Side-chain edits in a nanobody against UPF0225 protein EBO15_14310

The site on UPF0225 protein EBO15_14310 from Actinomadura harenae sets aromatic and aliphatic side chains beside several glutamates. A binder has to cover this nonpolar surface without stripping the nearby charged groups of water and leaving them unpaired.

Target sequence: MAERGAEGCPCGLGAAYRDCCGRFHRGEAAAGTAELLMRSRYSAFVKLDAGYLLRSWHPATRPEGLEFEPGLRWEGLEIVRTVDGAVGDTRGVVEFRARYVQDGEPGELHEVSRFVRHDDAWVYVSGRIQA

Starting nanobody (VHH) sequence: QVQLQESGGGLVQAGGSLRLSCAASGTTFRNYEMGWYRQAPGKQREWVAGIMFFGLLTYADFVKGRFTISRDNAKNTVFLQMNSLKPEDTAVYYCNRLDTWDDIEADPWGKGTQVTVSS

Folding the sequences together gives this model.
Amino acid sequence: MAERGAEGCPCGLGAAYRDCCGRFHRGEAAAGTAELLMRSRYSAFVKLDAGYLLRSWHPATRPEGLEFEPGLRWEGLEIVRTVDGAVGDTRGVVEFRARYVQDGEPGELHEVSRFVRHDDAWVYVSGRIQA
Amino acid sequence: QVQLQESGGGLVQAGGSLRLSCAASGTTFRNYEMGWYRQAPGKQREWVAGIMFFGLLTYADFVKGRFTISRDNAKNTVFLQMNSLKPEDTAVYYCNRLDTWDDIEADPWGKGTQVTVSS
């Protein structure tokens, strides 16, 4: 696992991790939009933060627990588009591309993810791979 | 449509190991969240383990530490390595997709593969 200093947040917004998605991961703030929640979850995948992933998951679709697939490394995130999910909305959709390397082979996850507000927080519900 | 074939079951002594396979045609497993389920006679089918988007692996508490789910993208195959088997693990094991946005009903179940653990 690569060591990371105070470099930019994995989510791609340009701020340092501690001042960006780290705030959400440490529980100091909540993501205010579906896009920001998606970015924070991407960063949690990079940081292998299972706890954050579980608590930002809708209870109806949340797994009991999770582990990370060995040999998988995330290389970048691009938000393609969003539908709703702004401050004040109750539902949101985020389409994104996430680049990865699995056991030395590059690949890309192209997904449309659905988010809702649940107990006054944005949570992930489910996703669908795009061709 | 996705077609799934489970294999690798058999009779094994308690404490033994088996490796189940789930081969797919019509899709790539990387594109779907996949799971293993089991059903013992007279019981409801229950979830066992899953491999999700972003490479997340999930396990039911009753198998944690004993079972490992994995995949081989080149062979388009998902595996369930079952170690430290107990008689209560006796069941027919199935693989299937987990959830998707457009699934109102689950995909059809395959025939499954029988696992029998004797004491």
């Amino acid at each position: 696992m690569a060591e990371r200093g105070a470099e930019g947040c994995p989510c791609g917004l340009g701020a340092a991790y501690r001042d960006c998605c780290g705030r959400f991961h440490r529980g100091e703030a909540a993501a205010g939009t579906a896009e920001l929640l998606m970015r924070s979850r991407y960063s949690a995948f990079v940081k292998l933060d299972a706890g954050y992933l579980l608590r930002s998951w809708h209870p109806a679709t949340r797994p009991e627990g999770l582990e990370f697939e060995p040999g998988l490394r995330w290389e970048g995130l691009e938000i393609v588009r969003t539908v709703d999910g702004a401050v004040g909305d109750t539902r949101g959709v985020v389409e994104f591309r996430a680049r990865y390397v699995q056991d030395g082979e590059p690949g890309e996850l192209h997904e449309v993810s659905r988010f809702v507000r649940h107990d006054d927080a944005w949570v992930y519900v489910s996703g669908r791979i795009q061709a | 449509q996705v077609q799934l074939q489970e294999s690798g079951g058999g009779l094994v002594q308690a404490g033994g190991s088996l490796r189940l396979s789930c081969a797919a045609s019509g899709t790539t497993f990387r594109n779907y969240e996949m799971g293993w389920y089991r059903q013992a006679p007279g019981k409801q089918r229950e979830w066992v383990a899953g491999i999700m988007f972003f490479g997340l692996l999930t396990y039911a508490d009753f198998v944690k530490g004993r079972f490992t789910i994995s995949r081989d993208n080149a062979k388009n195959t998902v595996f369930l390595q079952m170690n430290s088997l107990k008689p209560e693990d006796t069941a027919v094991y199935y693989c299937n997709r987990l959830d998707t946005w457009d699934d109102i009903e689950a995909d059809p179940w395959g025939k499954g593969t029988q696992v029998t653990v004797s004491s």

All structures here are computed, and every effect on binding is a prediction drawn from them, not a measurement. Numbering is sequential along each chain and follows no antibody scheme. The starting nanobody engages mainly through CDR2, with further contacts from CDR1, CDR3 and the framework. Each trial edits the current lead, the best binder so far, and is compared with it.

Trial 1. For F54M with T100S, the predicted outcome is a gain of affinity. In CDR2, M54 keeps the phenylalanine's contacts with a hydrophobic pocket of target Y42, F45, W74, F96 and L109, giving up only M38. Binder F53 moves from target G127 and I129 to F45, W57 and Y124. Binder position 100 makes no steady contact with either side chain. Flexible methionine may fit the pocket more easily, but its effect is not isolated. Both edits are kept.

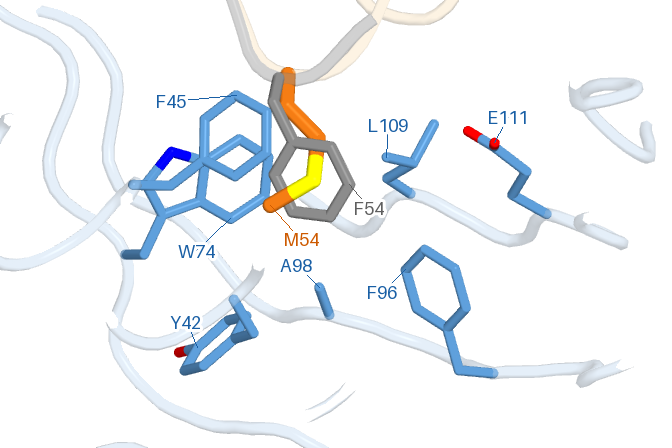
F54M among target Y42, F45, W74, F96 and L109, with the old side chain gray, the new one orange and target residues blue. Dashes in these pictures mark polar contacts in a single prediction; only those that persist from model to model count as bonds in the text.

Trial 2. Binding after F53S is predicted to be much stronger. The phenylalanine lies against target F45, W57, E111 and Y124, whereas serine hydrogen-bonds to E111. A small hydroxyl probably suits this carboxylate better than a bulky ring does. Although binder W101 loses contact with target G127 and R128, the edit is carried forward.

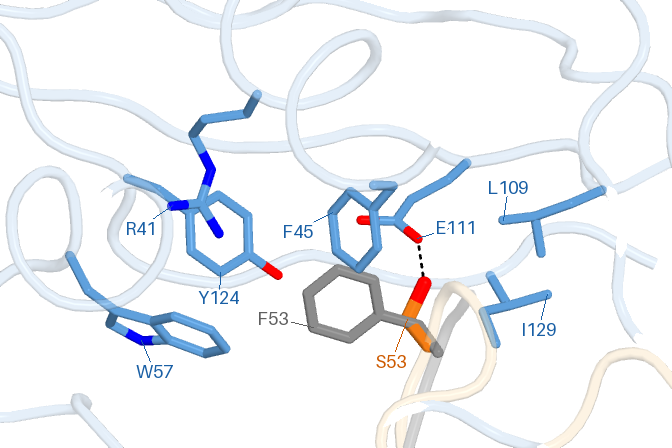
F53S with target F45, W57, E111 and Y124.

Trial 3. Under L56H and L57M, the interface is expected to become much weaker. In the current lead, binder L56 rests on target F45, W57, L66 and F68, while binder L57 pairs its backbone with target E67. The variant cannot be placed reliably, so its contacts are unknown. Polar histidine may suit the hydrophobic patch poorly, though either edit could be responsible. Neither is kept.

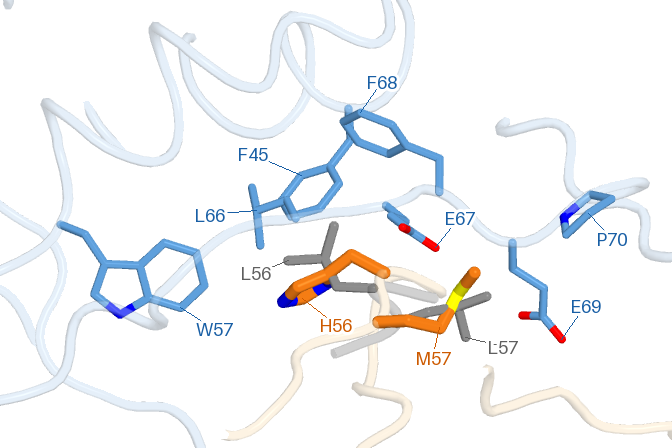
L56H and L57M with target F45, W57, L66, E67 and F68.

Trial 4. In the N31I and G55L variant, computed binding is weaker than in the current lead. I31, in CDR1, loses the asparagine's hydrogen bond to the target E108 backbone. L55 reaches target L72, W74 and Y100 but forfeits the glycine's backbone hydrogen bond with E69. The binder shifts, and its S53 gains a hydrogen bond to target Y124. The new contacts apparently fail to repay those lost, and both edits are dropped.

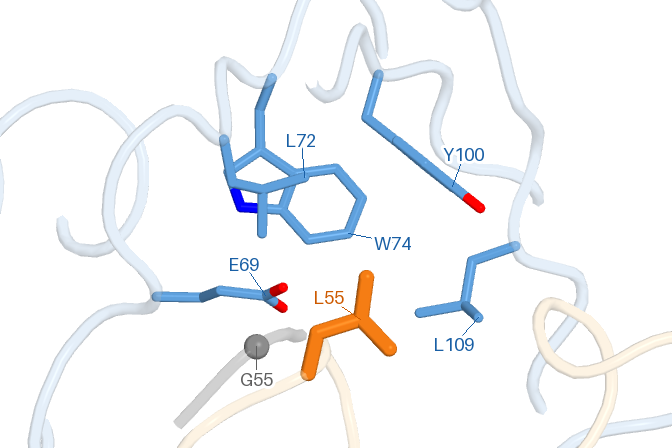
G55L with target E69, L72, W74 and Y100.

Trial 5. With S53D in place, the modelled binder plausibly binds the target worse. The hydrogen bond to target E111 gives way to two neighboring negative charges, whose repulsion is the likely cause. Binder M54 also loses target F96, while binder M52 gains target P63. Serine stays.

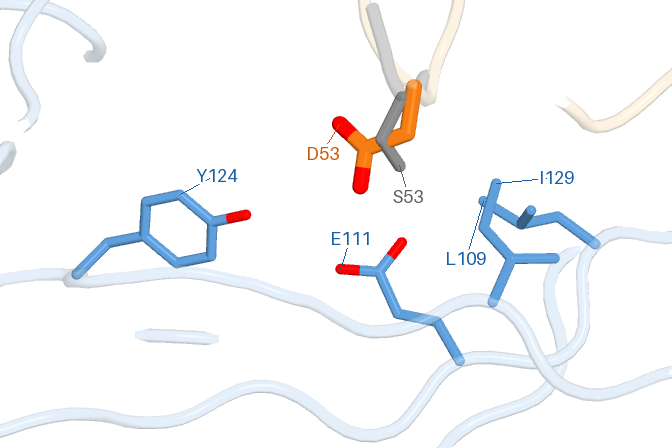
S53D with target L109, E111 and Y124.

Trial 6. For Y32P with L57I, the prediction is a loss of affinity. I57 preserves the backbone bond to target E67 but no longer touches F68. Binder position 32 only grazes target I129 before and after. The lost packing or proline's constraint on CDR1 could account for the result, and the pair is discarded.

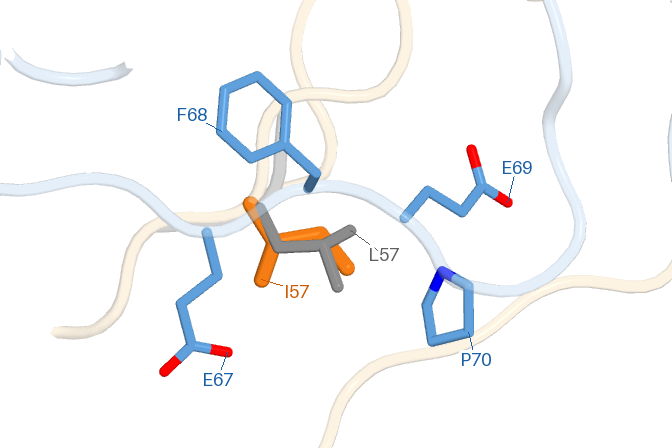
L57I with target E67, F68 and E69.

Trial 7. Predicted binding after L56I is about the same. Isoleucine holds target F45, W57 and L66 but loses F68, and binder M52 picks up target P63. The patch seems to accept either aliphatic isomer. The current lead is unchanged.

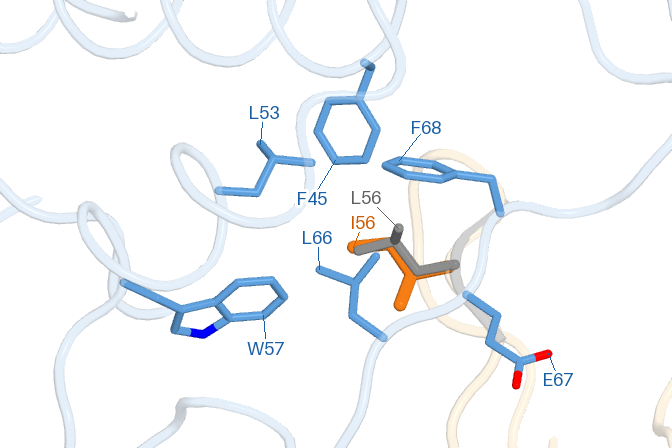
L56I with target F45, W57, L66 and F68.

Trial 8. Under E33S and G55D, the modelled interface becomes much weaker, and no dependable binding arrangement emerges. In the current lead, binder E33 only brushes target I129, whereas G55 bonds to the backbone of target E69. Aspartate could disturb that pairing and repel the glutamate, although E33S may also contribute. Both are set aside.

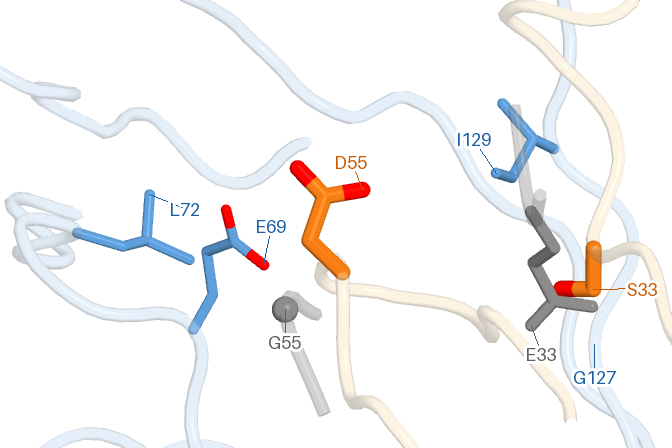
G55D and E33S with target E69, L72 and I129.

Trial 9. The S53K, L57N and T58S variant is predicted to bind far more weakly than the current lead. The original residues supply, respectively, the hydrogen bond to target E111, packing along E67 to E69, and contact with P63. The new complex is too uncertain to interpret. Lysine may be too long despite its complementary charge, and the other edits remove nonpolar surface. None is retained.

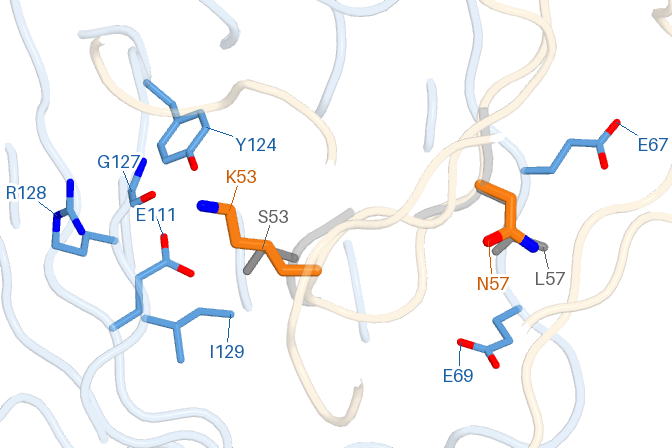
L57N and S53K with target E67, E69, E111 and Y124.

Trial 10. With N31W, M52F and M54F in place, the binder is expected to bind less well. W31 trades the bond to target E108 for packing against L72, Y100 and I129 and a hydrogen bond to Y100. F54 adds target M38 and A98, and binder W101 regains target G127 and R128. F52, however, loses the methionine's contact with target W57. That loss or crowding by three larger side chains may outweigh the additions, and the edits are dropped.

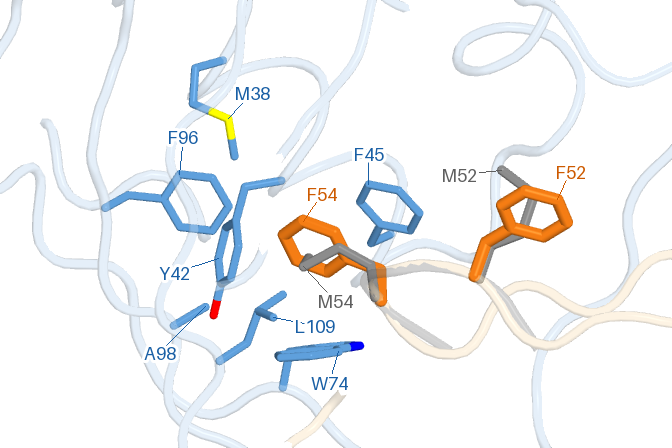
M54F and M52F with target M38, Y42, F45, W74 and F96.

Trial 11. For N31L with G55V, the predicted outcome is a large loss of affinity. L31 gives up the hydrogen bond to target E108. V55 touches target E69, L72 and W74 but lacks the backbone bond to E69, while binder D61 gains a hydrogen bond to target E64. As in trial 4, the loop may need glycine's conformational freedom, but both trials also alter position 31. The current lead stands.

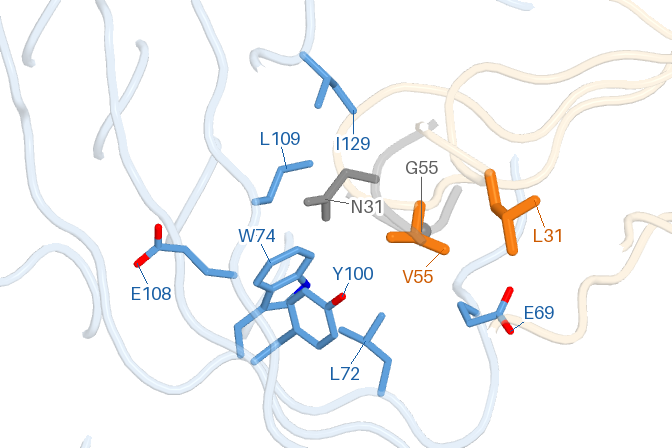
G55V and N31L with target E69, L72, W74 and E108.

Trial 12. Binding after Y32N, L56I and T58V is computed to be stronger. N32 still only skims target I129, I56 again loses F68, and V58 meets P63 as threonine does. These contacts do not explain the gain. Since L56I alone is about neutral, the benefit probably involves the other edits, perhaps through valine's wholly nonpolar contact with the proline. All three enter the current lead.

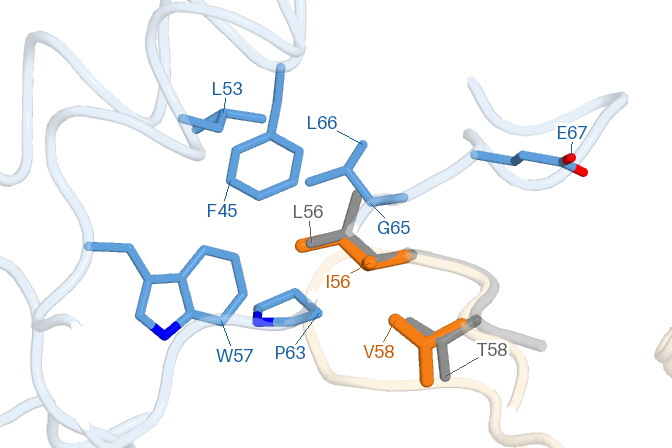
L56I and T58V with target F45, W57, P63 and L66.

Trial 13. Under N31Q, the interface is expected to become neither appreciably stronger nor weaker. Binder N31 now has only glancing contact with target Y100, E108 and I129, and glutamine merely brushes I129. Lengthening so peripheral an amide seems to matter little, and the edit is not adopted.

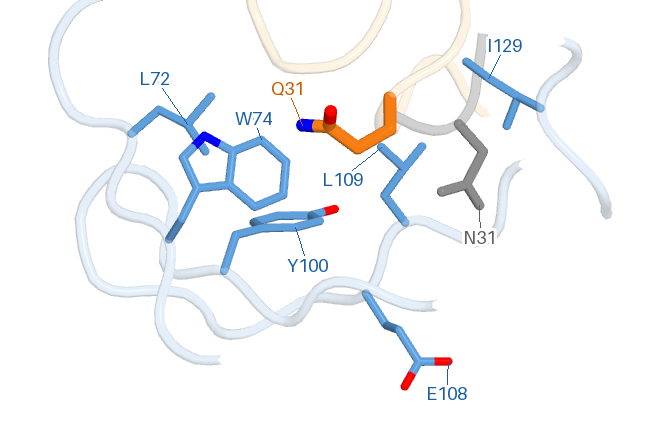
N31Q with target Y100, E108 and I129.

Trial 14. In the R30S, A106G and D107S variant, predicted binding is about as strong as in the current lead. Binder position 30 exchanges a faint contact with target Y100 for one with I129, and the two CDR3 positions still lack steady contacts. Binder L57 loses target F68, and binder D102 loses its salt bridge to target R128, without evident net cost. The edits are not kept.

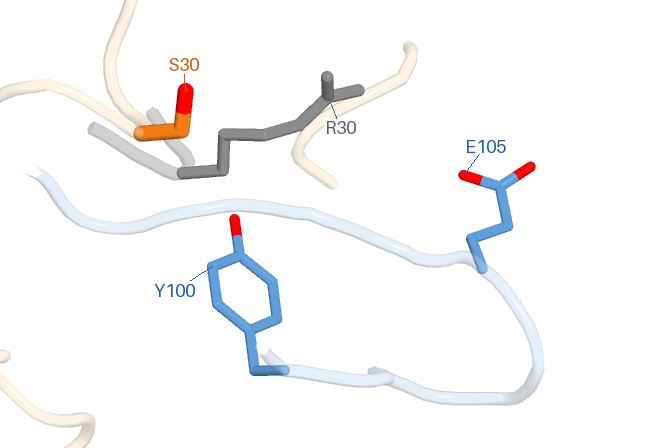
R30S with target Y100 and E105.

Trial 15. With S53W and D102Y in place, the modelled binder plausibly binds far worse. W53 lies against target Y100, L109 and I129 but loses the hydrogen bond to E111. Y102 replaces the salt bridge to target R128 with packing alone. Binder L57 and R71 also lose packing against target F68 and E69, respectively. Because trial 14 tolerates losing the salt bridge, the bulky tryptophan is the likelier cause. Both edits are rejected.

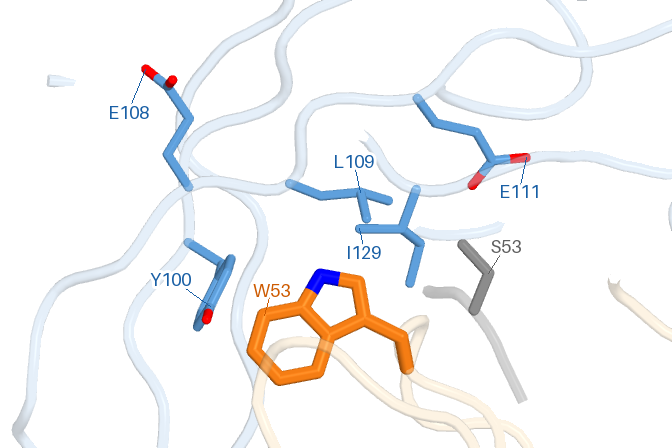
S53W with target Y100, L109, E111 and I129.

Trial 16. For F29I, N31D and W101T, the prediction is a gain of affinity. Binder position 29 has no steady contact before or after, and D31 stays peripheral, grazing target I129 and A131. In CDR3, T101 gives up the tryptophan's packing against target R114 and S126. The contacts offer no explanation, and no single edit can take the credit. All three are kept.

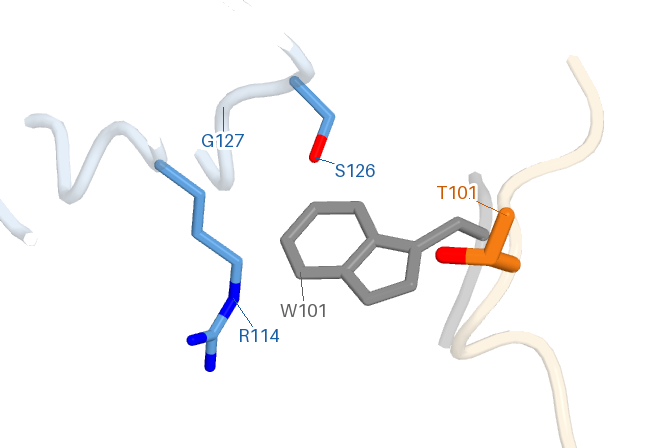
W101T with target R114, S126 and G127.

The design from trial 16 is the best overall, with predicted binding far stronger than at the start. It carries F29I, N31D, Y32N, F53S, F54M, L56I, T58V, T100S and W101T, and its interface is modelled with confidence.

Final sequence: QVQLQESGGGLVQAGGSLRLSCAASGTTIRDNEMGWYRQAPGKQREWVAGIMSMGILVYADFVKGRFTISRDNAKNTVFLQMNSLKPEDTAVYYCNRLDSTDDIEADPWGKGTQVTVSS

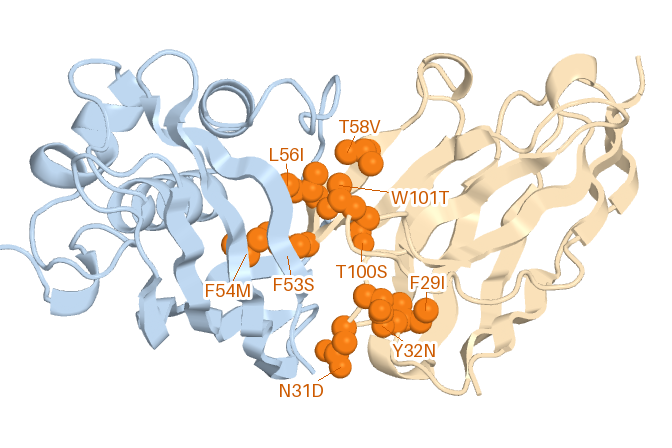
The whole final complex, with the target pale blue, the binder pale orange and side chains that differ from the start as orange spheres.

The predictions favor an interface carried by CDR2. Binder position 53 gives the clearest evidence: a small, neutral serine that hydrogen-bonds to target E111 outperforms both phenylalanine and aspartate. Around it, the favored designs use nonaromatic hydrophobic side chains, with M52 on target W57, M54 in the pocket of F45, W74, F96 and L109, leucine or isoleucine at 56 against F45, W57 and L66, and V58 on P63. Binder G55 and L57 pair with the backbone of target E69 and E67. Binder R71 and D102 add salt bridges to target E69 and R128, though the latter appears dispensable.

The predictions disfavor negative charge or aromatic bulk at binder position 53. On the less direct evidence of combined edits, they also argue against replacing G55, placing polar residues at 56 or 57, and enlarging both methionines to phenylalanine. Preserving the CDR2 hydrogen bonds appears to count for more than adding contacts.